A binder at this site on a Nocardia DUF4254 domain-containing protein had to cover leucine and aromatic side chains on neighboring helices while accommodating the charged and polar groups around them. All structures and binding effects described here were computed, not measured.

Target sequence: MTTTAVPDLAWPSQDSLLLAIRGQHIGRHPITRWAYQLGVVHTLLLDQPATVGIGCRRDRLVTAIDRWLRERAPAPHPNARPCPESVGALVDRIAAMQVRAFRLLMTRAADDPEVHDSWTSLAVLVEAYNDLVTGIDHRIYHLHTPQP

Starting minibinder, 94 residues: SILDKYKIEIKLKPAIKDGKIKAKMIAKITNKKTGKSLKVEDVVDFKNLIKVAKDLLLNFKKKFNASESTEQEVIDVFLIRLARKYRKFLRALQ

Each design was compared with the reference, the best binder up to that point.

The first design, S1I+L49T+V77Y, changed three binder residues: loop residue S1 had rested on target H25, L49 in helix 1 on target H116, and V77 in helix 2 on target D15 and L19. Its predicted affinity sank far below the starting binder's. No reliable binding mode emerged. The tyrosine may have crowded the interface, but no single mutation could be blamed.

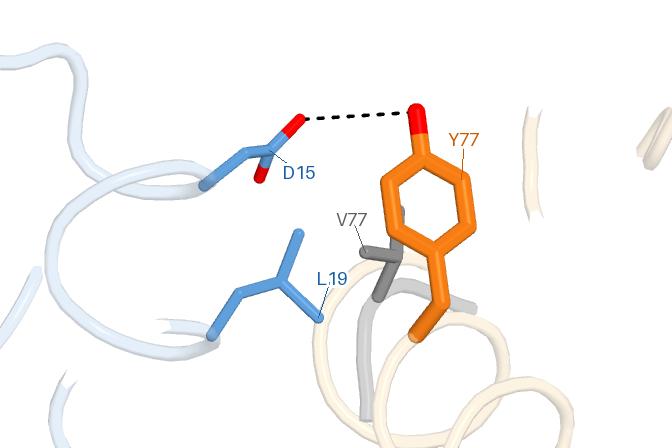
V77Y beside target D15 and L19, with the old side chain gray, the new one orange and target residues blue. In every panel, a dashed line is a polar contact in that particular model; the text counts only contacts that most of the models share.

I75Y enlarged a helix 2 residue that only grazed target L105 and M106. Its computed effect on binding was strongly unfavorable. The binder could not be placed with confidence, perhaps because the ring needed more room than was available.

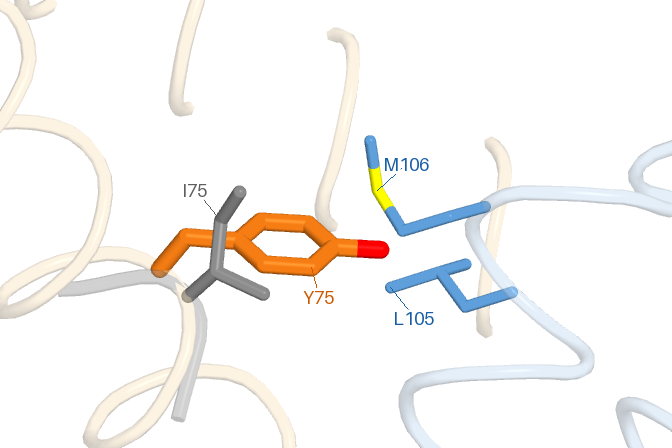
I75Y with target L105 and M106.

L79I moved the branch point of a helix 2 side chain lying against target L105 and W119. Predicted binding strength seemed about level with the reference, which was kept. Isoleucine held on to target W119, apparently enough nonpolar contact, although packing against target L105, A110, H116 and A123 thinned across the interface.

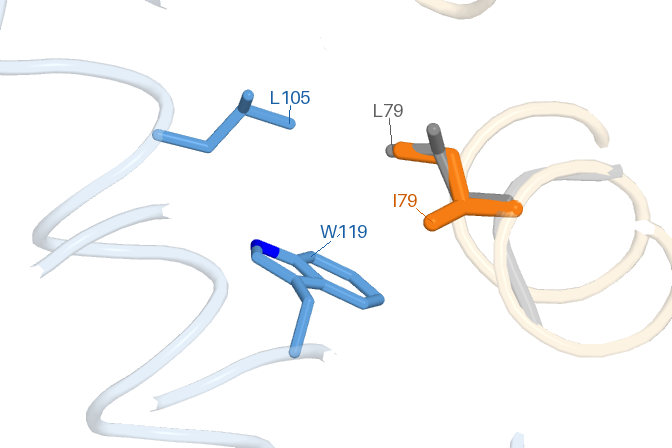
L79I with target L105 and W119.

L79K put a charge in place of that same leucine beside target L105 and W119. When it was introduced, modelled binding declined sharply. No dependable complex resulted, plausibly because burying an ammonium group against nonpolar residues is costly.

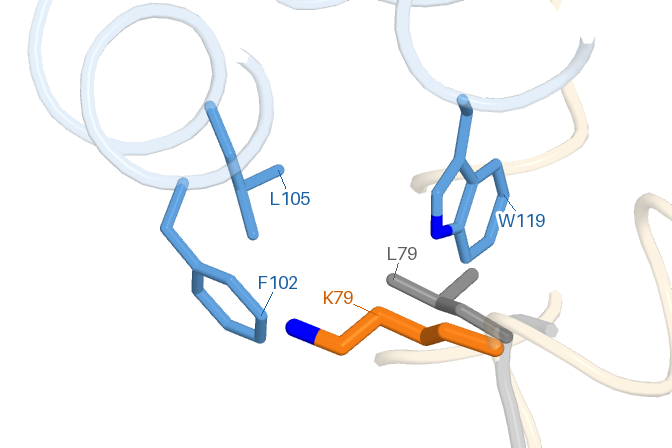
L79K with target F102, L105 and W119.

I75W returned to the isoleucine that brushed target L105 and M106. Versus the reference, it was predicted to bind far worse. As with tyrosine, its placement was uncertain, suggesting that this position had no space for large aromatics.

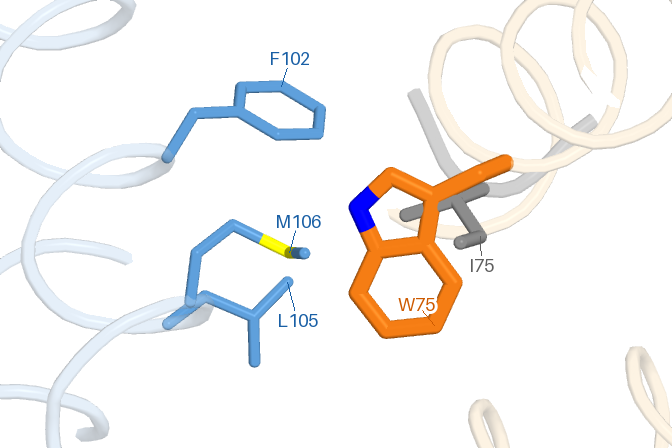
I75W with target F102, L105 and M106.

E73Y replaced a helix 2 glutamate that leaned on target L19 and Q24. With it installed, the binder was expected to prove much inferior. There was no trustworthy structure to inspect, but a rigid ring may have fitted this partly polar spot less well than a flexible acid.

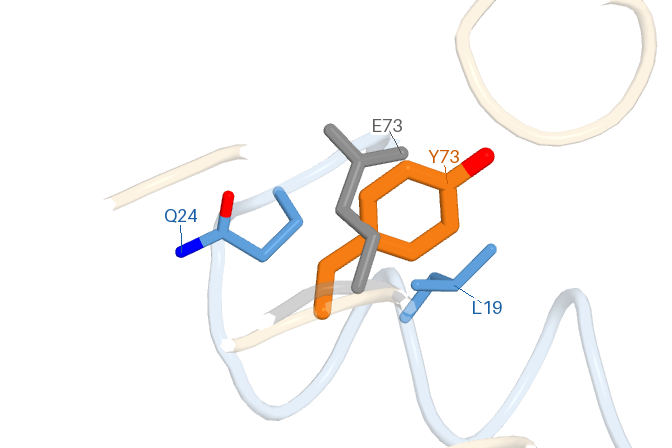
E73Y with target L19 and Q24.

F46S+I80V+R91Y altered a loop and helix 2. Binder F46 had contacted target H116, I80 had nestled among target L18, W119, L122 and V126, and R91 had just reached target E127. Predicted affinity rose far above the reference, and all three mutations were carried forward. The binder shifted, setting V80 against target D15, L18, L19 and F102, while S46 skimmed target H116 and Y91 made no lasting contact. Binder K54 gained a hydrogen bond to the target R108 backbone. Smaller side chains may have let the helices settle differently, though the individual contributions were not separated.

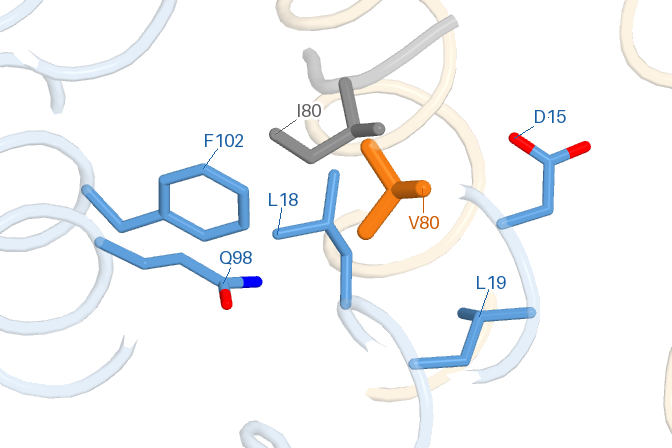
I80V with target D15, L18, L19, Q98 and F102, the old binder superimposed on the new pose.

K61T shortened a helix 1 lysine at the fringe of target M106. Its computed effect was essentially null, and it was not retained. Threonine had no persistent target partner, so the original contact had probably mattered little.

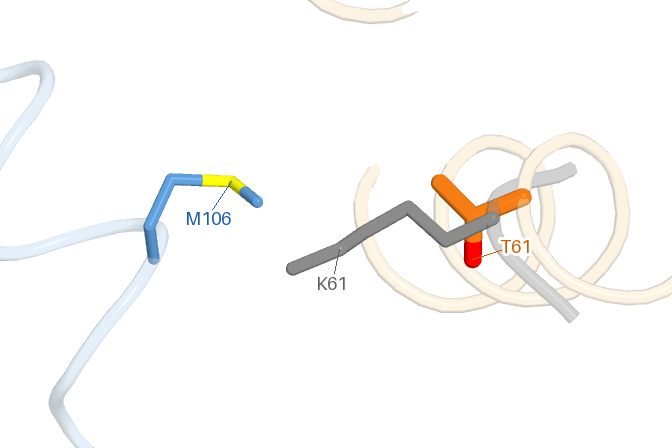
K61T with target M106.

L82V trimmed a helix 2 leucine that lay on target W119. Modelled binding strength seemed higher, and this design became the reference. Valine itself lost steady contact, but the binder shifted again: its D76 gained a hydrogen bond to target Q98, and its S1 and L3 returned to target H25 and D15, while the bond to target R108 disappeared. Removing bulk may have allowed a better overall fit.

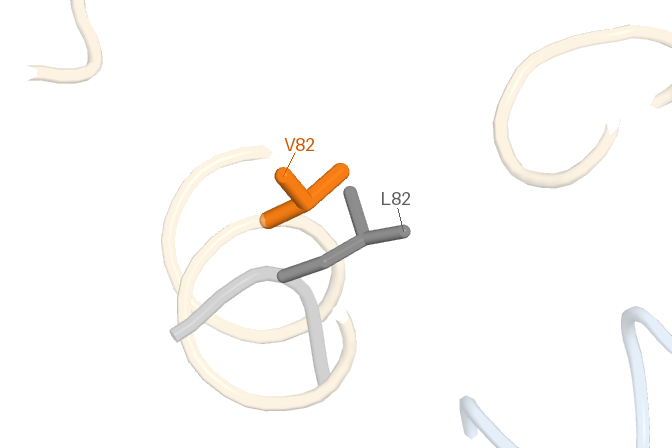
L82V, the old binder superimposed on the new pose, with no target residue near enough to draw.

L79F placed a ring where leucine met target L105 and W119. On its introduction, predicted binding held roughly steady, so leucine stayed. Phenylalanine kept both contacts, and elsewhere binder Q72 reached target F102 while the bond to target Q98 was lost. Alongside the isoleucine and lysine designs, this implied that nonpolar character mattered more than exact shape.

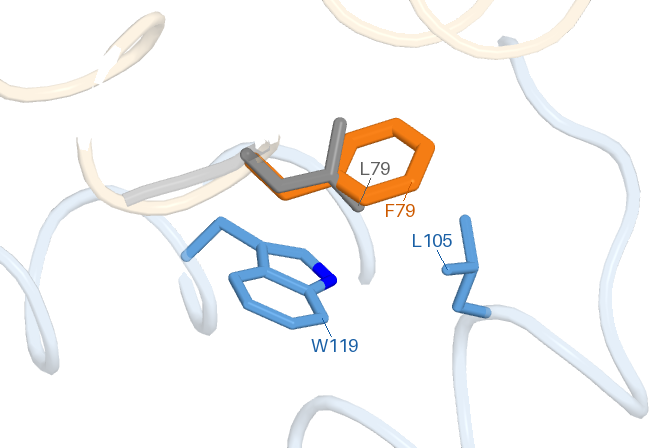
L79F with target L105 and W119.

S46H changed the loop serine that by now sat against target H116. Versus the reference, it was predicted to bind about equally well and was not adopted. The new residue hydrogen-bonded to target H116 through its backbone, an interaction that requires no particular side chain.

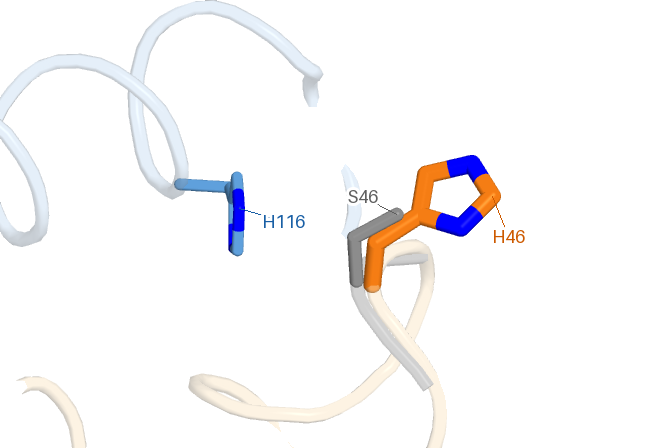
S46H with target H116.

R84I removed a helix 2 arginine that hydrogen-bonded to target Q14, touched target A123 and formed a salt bridge with target E127. With it installed, the binder was expected to prove about equivalent, and arginine remained. Isoleucine lay against target A123, V126 and E127, so nonpolar packing may have offset the lost polar bonds.

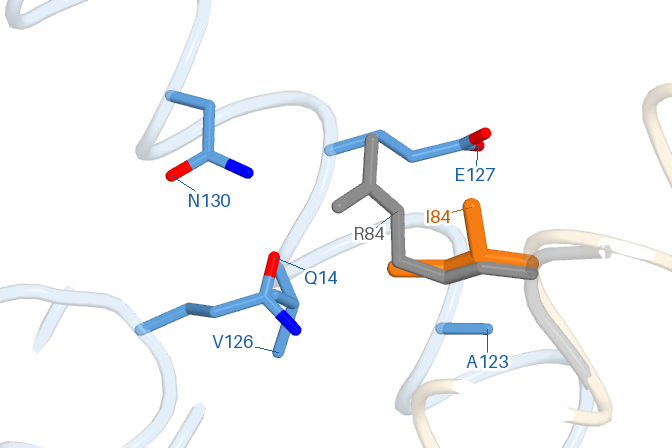
R84I with target Q14, A123, V126, E127 and N130.

S46Q lengthened the serine next to target H116. Its predicted affinity stayed about level, leaving the reference unchanged. Glutamine touched target H116 and bonded to it through the backbone, as histidine had, suggesting a position tolerant of different polar residues.

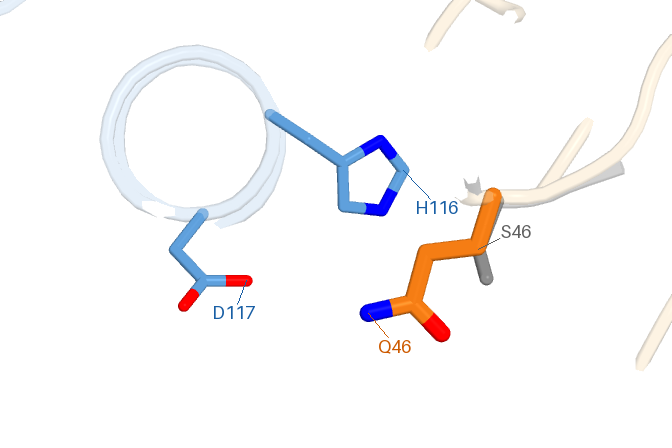
S46Q with target H116 and D117.

E71F replaced a helix 2 glutamate that had no regular contact with the target. Its computed effect was favorable, and it joined the reference. Phenylalanine had no steady target partner either, but nearby binder S69 and Q72 engaged target Q24, the latter through a hydrogen bond, and Q72 also met target F102. The start of the helix may have adjusted, although the contacts did not explain how.

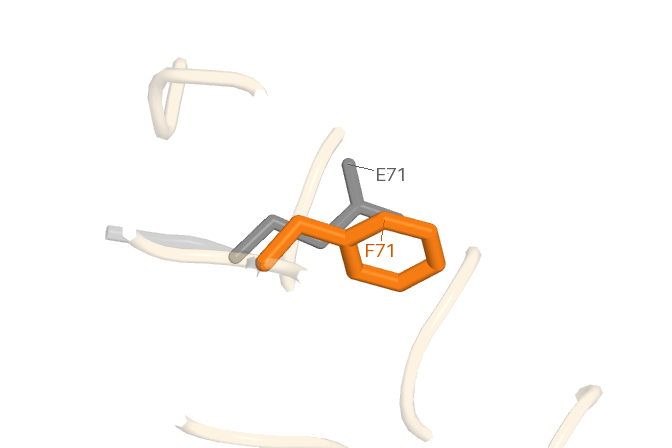
E71F, with no target residue near enough to draw.

L49R put a long, charged side chain where a helix 1 leucine rested on target H116. Predicted binding strength seemed lower than for the reference, and the mutation was dropped. Arginine kept that contact and added a hydrogen bond to target T120. However, binder S69 and Q72 lost their interactions with target Q24, and binder I75 left target F102, losses that may have outweighed the new bonds here and elsewhere.

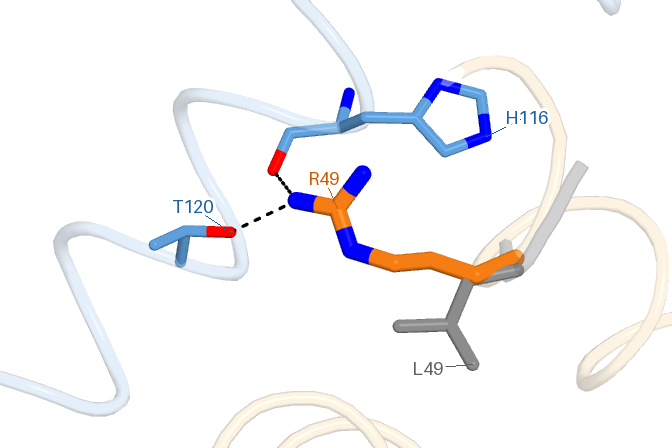
L49R with target H116 and T120.

The best design overall was F46S+E71F+I80V+L82V+R91Y, which had a confidently modelled interface and was predicted to bind far better than the start.

Its sequence: SILDKYKIEIKLKPAIKDGKIKAKMIAKITNKKTGKSLKVEDVVDSKNLIKVAKDLLLNFKKKFNASESTFQEVIDVFLVRVARKYRKFLYALQ

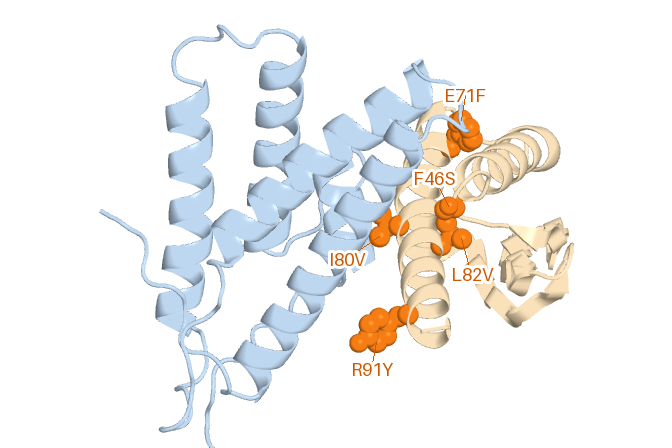
The whole final complex, target pale blue and binder pale orange, with side chains that differ from the start as orange spheres.

The predictions favored a nonpolar center on binder helix 2: I75 against target F102, L105 and W119, a hydrophobic residue at 79 against target L105 and W119, and compact V80, which ended among target L18, W119, L122 and V126. Around it, binder D76 paired with target R22 and Q98, binder Q72 and E73 bonded to target Q24 and H25, and binder R81 and R87 formed salt bridges with target D15 and E127, respectively. Helix 1 supplied aliphatic L49 and I50 at target H116, and K54 at the target L105 backbone.

Binder positions 46, 61 and 84 tolerated the substitutions tried, while valine at 82 and phenylalanine at 71 were favored without steady target contact. The predictions argued against large aromatics at binder position 75, tyrosine at 73, lysine at 79 and, less strongly, arginine at 49.